User: The target is a recombinase domain-containing protein from Rhodobacter.

Target sequence: MDSPLRIIGFYWTLPVPWRGFTRLPGGIDEAAAASRSIRYQRERVWRWAKDEGGQVVAEEAFLETRADRGTSAILPEVERLLAKAEAMGATLAVVNFAESFHWRPHASLWGRLQAAPRVMALDPVPVLIDGQIFDPVTHFRAWGEMAAAHTALKPKAKAEMAARIRRMKDTGASYAEIAKALNAEGVTTPGGKPWRADNLRKLLAAL

Starting minibinder: MTRRQRAYVRYADRVAALKSRIKRLQQRLAAAGGRSRRLRRRLRRTARAALRLLRRHGRRFPTPNNARYLAFAERVLA

All structures and binding effects here are computed predictions, not laboratory measurements.

The first step makes the binder swaps p.Arg21Met and p.Lys23Arg. Arg21 forms a salt bridge with target Glu52, while Lys23 rests on target Met120 and hydrogen-bonds to the Ala121 backbone. What happens?

Advisor: Predicted affinity falls sharply, so the starting design remains the parent sequence. The binder can no longer be placed reliably. Losing the salt bridge may contribute, but neither swap is tested alone.

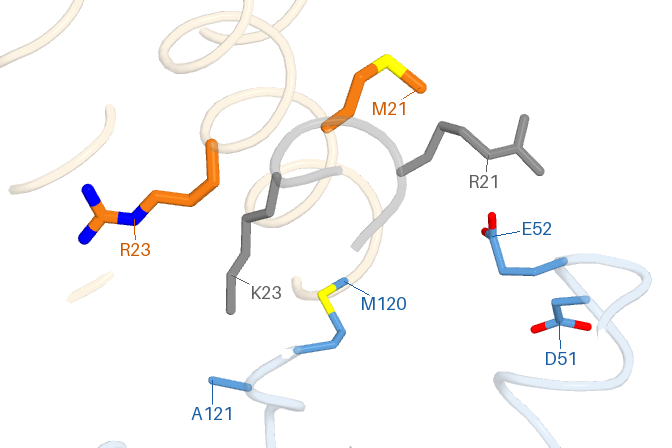
The swaps p.Lys23Arg and p.Arg21Met, with old side chains gray, new ones orange, and target Asp51, Glu52, Met120 and Ala121 blue. In every panel, a dashed line is a polar contact in that particular model; the description keeps to bonds found in a majority of the models.

User: What about p.Met1Leu with p.Pro64Ile? Met1 touches target Leu128, and Pro64 has no consistent partner.

Advisor: Predicted binding is about the same, and neither swap is kept. Leu1 reaches target Leu128 and Ile133, and Ile64 meets target Ser100, Phe101 and Val137. Lost contacts at binder Ala12 and Lys23 may offset the gains.

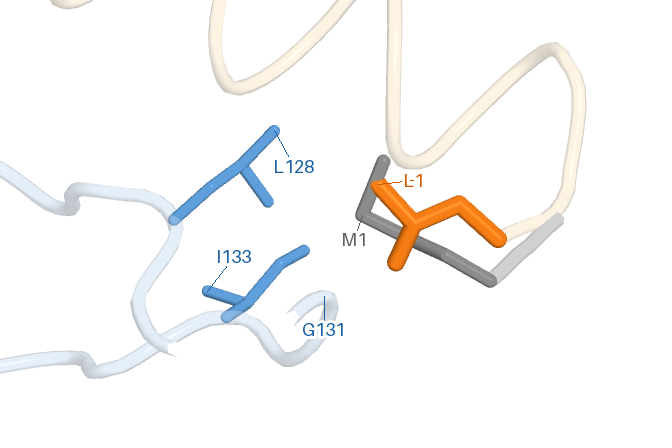
The swap p.Met1Leu beside target Leu128, Gly131 and Ile133.

User: Next come p.Gln5Ser and p.Lys19Phe. Gln5 grazes target Ile133, and Lys19 forms a salt bridge with target Asp123.

Advisor: This pair underperforms in silico and is dropped. Ser5 stays marginal, and Phe19 finds no lasting contact. Removing a positive charge near the target's aspartate may be the cost, although binder Lys23 takes over the bridge.

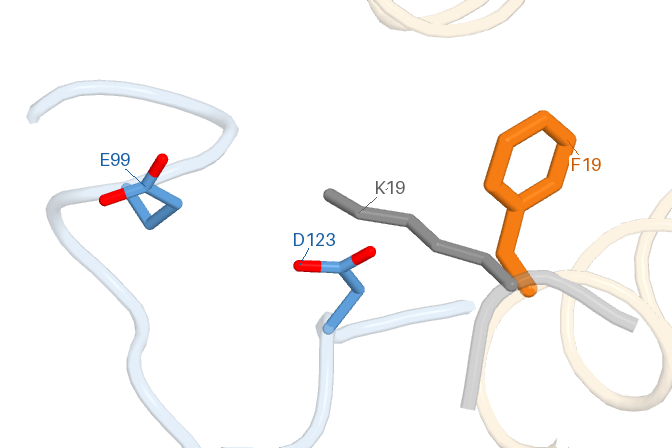
The swap p.Lys19Phe with target Glu99 and Asp123.

User: And p.Met1Tyr with p.Tyr8Phe? Met1 lies on target Leu128, while Tyr8 contacts target Pro126 and Ile133 and hydrogen-bonds to Asp135.

Advisor: The modelled interaction gets weaker, so the parent sequence stands. Tyr1 covers target Leu128, Gly131 and Ile133, but Phe8 retains only target Pro126. Phenylalanine lacks tyrosine's hydroxyl, and its reduced footprint plausibly outweighs the gain at the binder's tip.

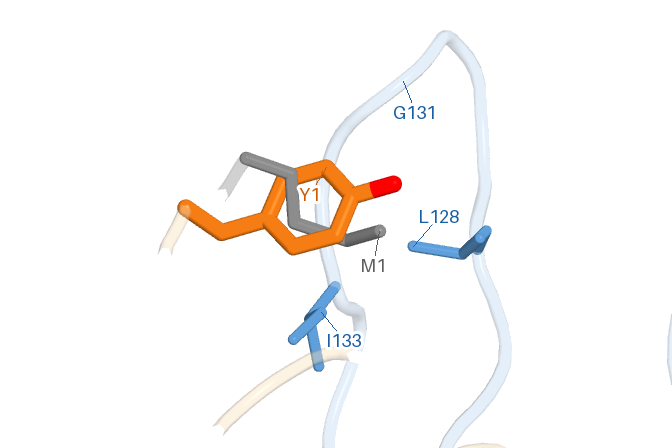
The swap p.Met1Tyr near target Leu128, Gly131 and Ile133.

User: This step combines p.Val9His, p.Asp13Gln and p.Arg24Tyr in the binder's first helix. Val9 touches target Ile133, Asp13 pairs with target Arg47 but sits near Asp51, and Arg24 lies against target Leu5 and Met120.

Advisor: Predicted affinity rises, and all three swaps enter the parent sequence. His9 still touches target Ile133, Gln13 hydrogen-bonds to the target's Pro126 backbone, and Tyr24 adds target Trp48 to its partners. Neutral glutamine probably relieves charge repulsion, and an aromatic ring should suit that hydrophobic patch, but the credit cannot be divided.

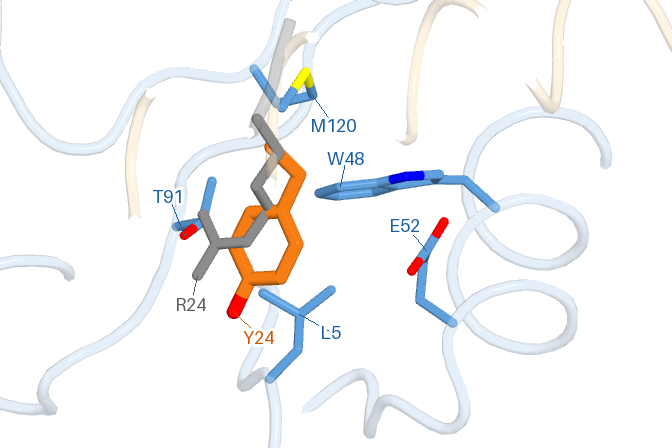
The swap p.Arg24Tyr among target Leu5, Trp48 and Met120.

User: How do p.Gln13Ile and p.Gln27His fare? Both glutamines hydrogen-bond to the target backbone, at Pro126 and Val119 respectively.

Advisor: They give a far poorer predicted binder and are discarded. Ile13 only brushes target Arg47 and Pro126, His27 scarcely reaches target Arg118, and binder Tyr24 loses target Met120. The missing backbone bonds are a likely cause: isoleucine's side chain cannot make one, and histidine has a different reach.

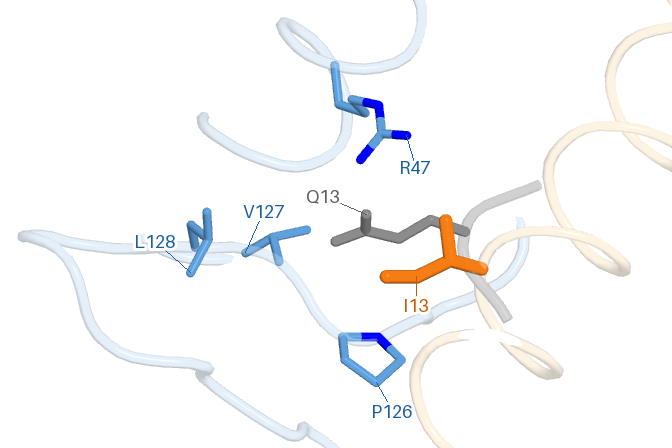
The swap p.Gln13Ile beside target Arg47 and Pro126.

User: What of p.Met1Tyr with p.Ala16Leu? Met1 now contacts target Ile133, and Ala16 sits against target Val125.

Advisor: The pair is predicted to weaken binding greatly and is not kept. No dependable bound arrangement emerges. Since the earlier design with Tyr1 still docks, crowding by the larger Leu16 is the main suspect, though the backgrounds differ.

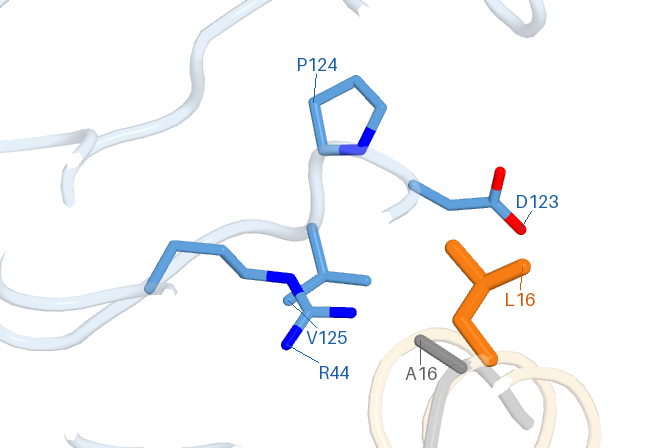
The swap p.Ala16Leu with target Arg44, Asp123, Pro124 and Val125.

User: Next are p.Arg42Trp and p.Arg68Met. Arg42, in the second helix, has no regular target partner, while Arg68, in the third, forms a salt bridge with target Glu99.

Advisor: Predicted affinity hardly moves, and the parent sequence stays. Trp42 remains off the interface, and Met68 just skims target Asp123. The bridge to Glu99 therefore seems dispensable here.

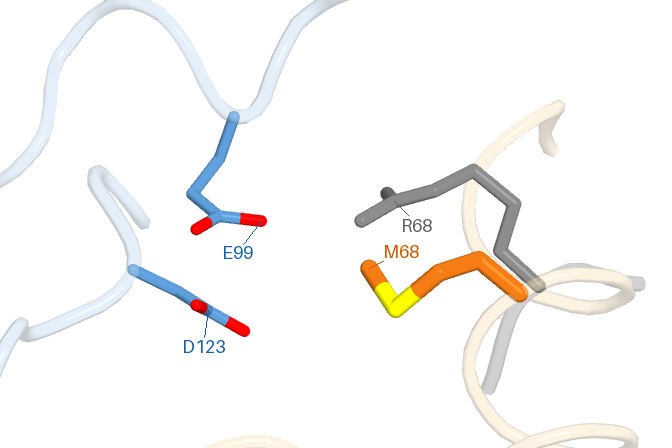
The swap p.Arg68Met near target Glu99 and Asp123.

User: And p.Tyr8Trp with p.Leu43Ile? In the current parent sequence, neither old residue holds a steady target contact.

Advisor: This design outperforms the parent sequence in silico and replaces it. Trp8 lies across target Pro126, Ile133 and Asp135, while Ile43 stays out of contact. The broader ring probably covers this largely nonpolar patch better, although an indirect effect of Ile43 remains possible.

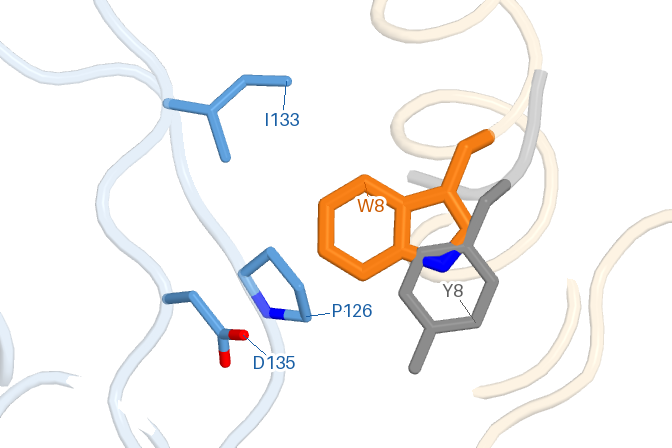
The swap p.Tyr8Trp with target Pro126, Ile133 and Asp135.

User: What follows from p.Arg28Tyr and p.Arg68Lys? The arginines lie against target Asp2 and Glu99 respectively, each making a salt bridge.

Advisor: The modelled interaction weakens, so both arginines stay. Tyr28 trades its bridge for contact with the target's Met1, while Lys68 still pairs with target Glu99 and bonds to its backbone. Binder Gln13 also loses a hydrogen bond to target Arg47. The lost charge at position 28 is a plausible cause, but it is not isolated.

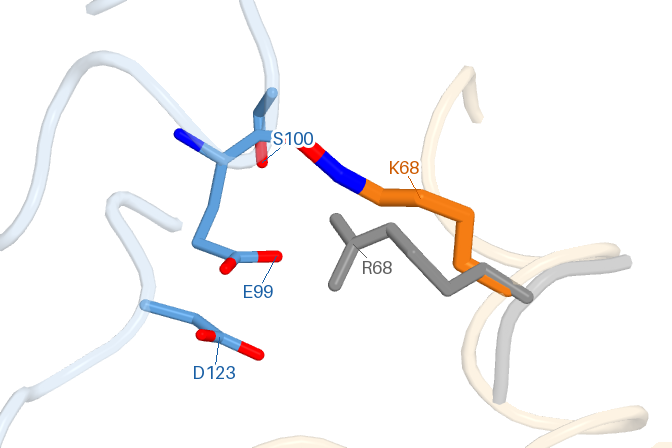
The swap p.Arg68Lys beside target Glu99, Ser100 and Asp123.

User: Consider p.Ala17Asp, p.Arg68Ser and p.Tyr69His. Ala17 lightly touches target Asp51 and Glu52, Arg68 pairs with target Glu99, and Tyr69 hydrogen-bonds to target Asp123.

Advisor: Predicted affinity falls, and none is retained. Asp17 gains a bridge to target Arg47 but presses against the like-charged Asp51, and binder Arg21 switches from target Glu52 to Asp51. Ser68 and His69 barely reach their old partners. Both repulsion and shorter side chains may contribute.

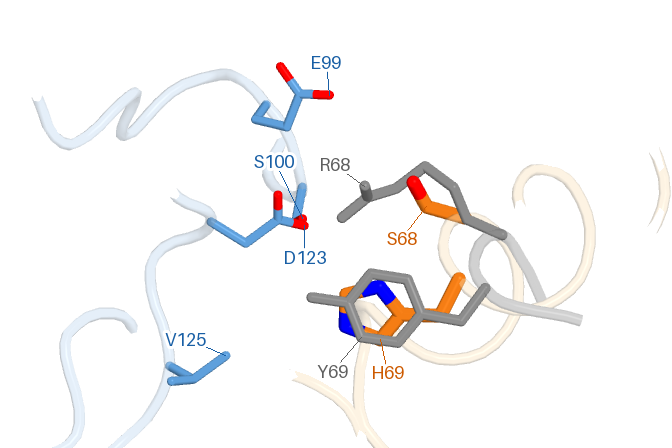
The swaps p.Arg68Ser and p.Tyr69His with target Glu99, Ser100, Asp123 and Val125.

User: What about p.Arg68Ile and p.Tyr69Lys, starting from those same contacts with target Glu99 and Asp123?

Advisor: The result is a poorer predicted binder, also set aside. Ile68 and Lys69 only graze those partners, and binder Trp8 loses target Ile133. Despite its complementary charge, a flexible lysine may be a poor substitute for a large ring at position 69.

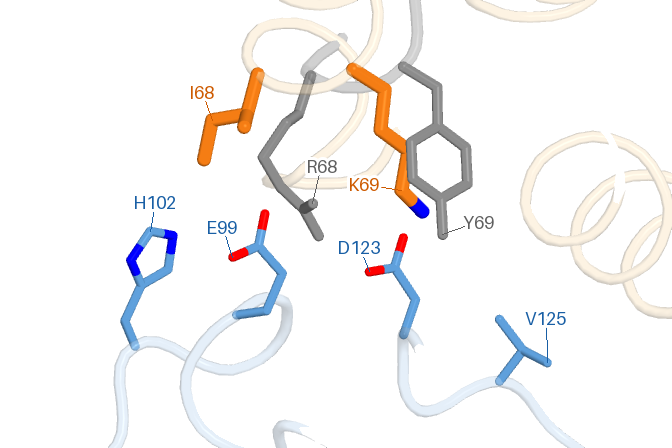
The swaps p.Arg68Ile and p.Tyr69Lys near target Glu99, His102, Asp123 and Val125.

User: This step makes p.Lys19His and p.Tyr69Trp. Both old residues contact target Asp123, Lys19 through a salt bridge and Tyr69 through a hydrogen bond.

Advisor: Together they are predicted to strengthen binding, and both join the parent sequence. His19 hardly touches target Asp123, but Trp69 keeps the hydrogen bond and rests on target Val125. Binder Ala12, Pro64 and Asn65 gain contacts with target Val125, Val137 and the Pro124 backbone respectively, while binder Arg68 loses its bridge to target Glu99. Tryptophan offers both a hydrogen-bond donor and a wide nonpolar face, which may seat the third helix better, though His19 could also help.

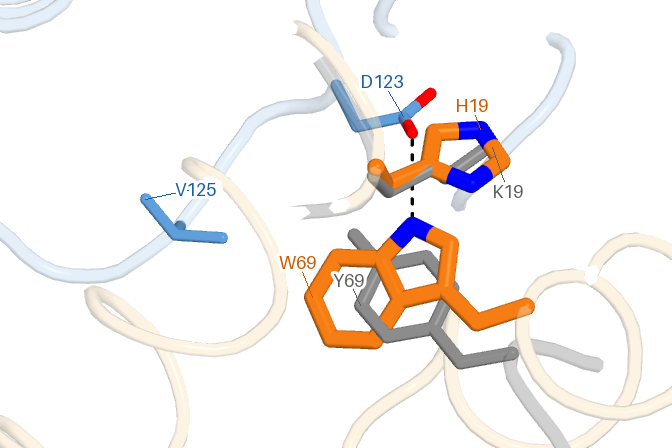
The swaps p.Tyr69Trp and p.Lys19His beside target Asp123 and Val125.

User: How about p.Gln13Glu with p.Arg21His? Gln13 hydrogen-bonds to target Arg47 and the Pro126 backbone. Arg21 pairs with target Glu52 and bonds to the Asp51 backbone.

Advisor: The modelled interaction is essentially unchanged, and the parent sequence is retained. Glu13 forms a salt bridge with target Arg47, His21 hydrogen-bonds to target Glu52, and binder His9 takes over the bond to the target's Pro126 backbone. One polar network appears to replace another of similar value.

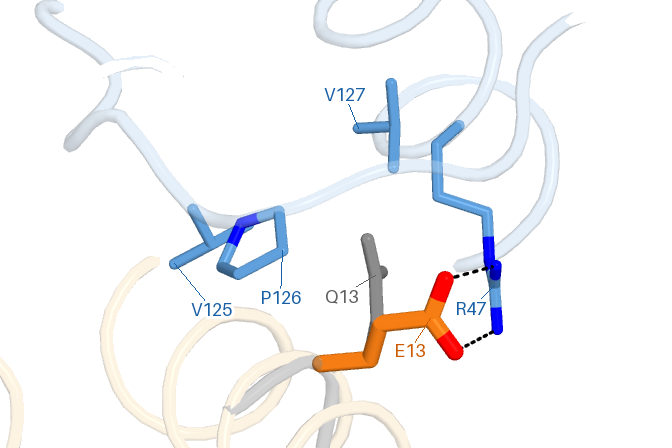
The swap p.Gln13Glu with target Arg47, Val125, Pro126 and Val127.

User: And p.Gln5Leu with p.Ala17Arg? Gln5 brushes target Ile133, and Ala17 now rests on target Asp51.

Advisor: Predicted affinity stays about level, so neither is adopted. Leu5 settles against target Ile133, and Arg17 touches target Asp51 without forming a salt bridge. These contacts apparently add little.

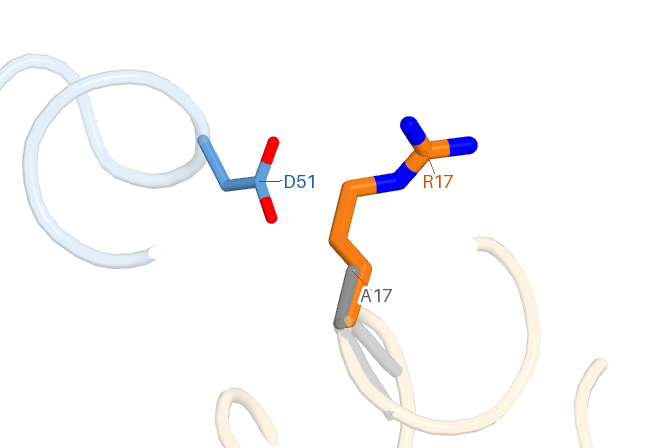
The swap p.Ala17Arg beside target Asp51.

User: Which design comes out best overall?

Advisor: The best predicted binder is this one: MTRRQRAWHRYAQRVAALHSRIKYLQQRLAAAGGRSRRLRRRIRRTARAALRLLRRHGRRFPTPNNARWLAFAERVLA

It carries p.Tyr8Trp, p.Val9His, p.Asp13Gln, p.Lys19His, p.Arg24Tyr, p.Leu43Ile and p.Tyr69Trp. It far outperforms the starting design in silico, and its interface is modelled with confidence.

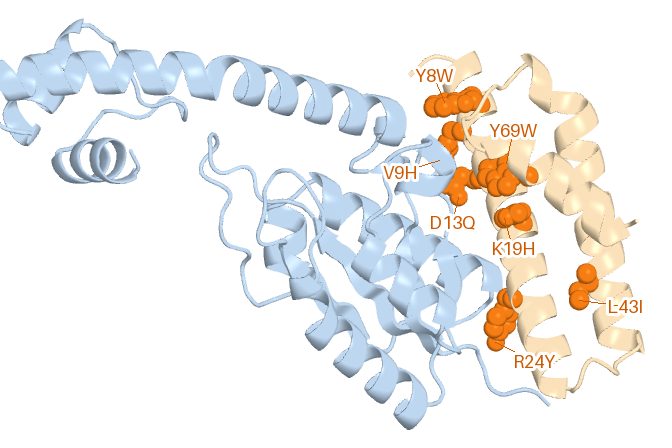
The final complex, with the target pale blue, the binder pale orange and side chains that differ from the start as orange spheres.

User: So what does this target want from a binder?

Advisor: The predictions favor large aromatic side chains at three binder positions: Trp8 over target Pro126 and Ile133, Tyr24 against target Leu5, Trp48 and Met120, and Trp69 on target Val125 with a hydrogen bond to Asp123. Binder His9 extends the first patch to target Val127.

Around these, they favor polar groups that reach the target's backbone, with binder Gln13, Lys23 and Gln27 bonding to target Pro126, Ala121 and Val119 respectively. Binder Arg21 and Arg28 complement target Glu52 and Asp2, although Glu13 with His21 does about as well as Gln13 with Arg21. Position 68 tolerates methionine, so its charge seems less important.

Because the swaps come in groups, the cautions are inferences. The predictions argue against bulk at binder position 16, an acid at 17 beside target Asp51, nonpolar replacements at 13 or 21, tyrosine at 1, and giving up the large, hydrogen-bonding rings at 8 and 69.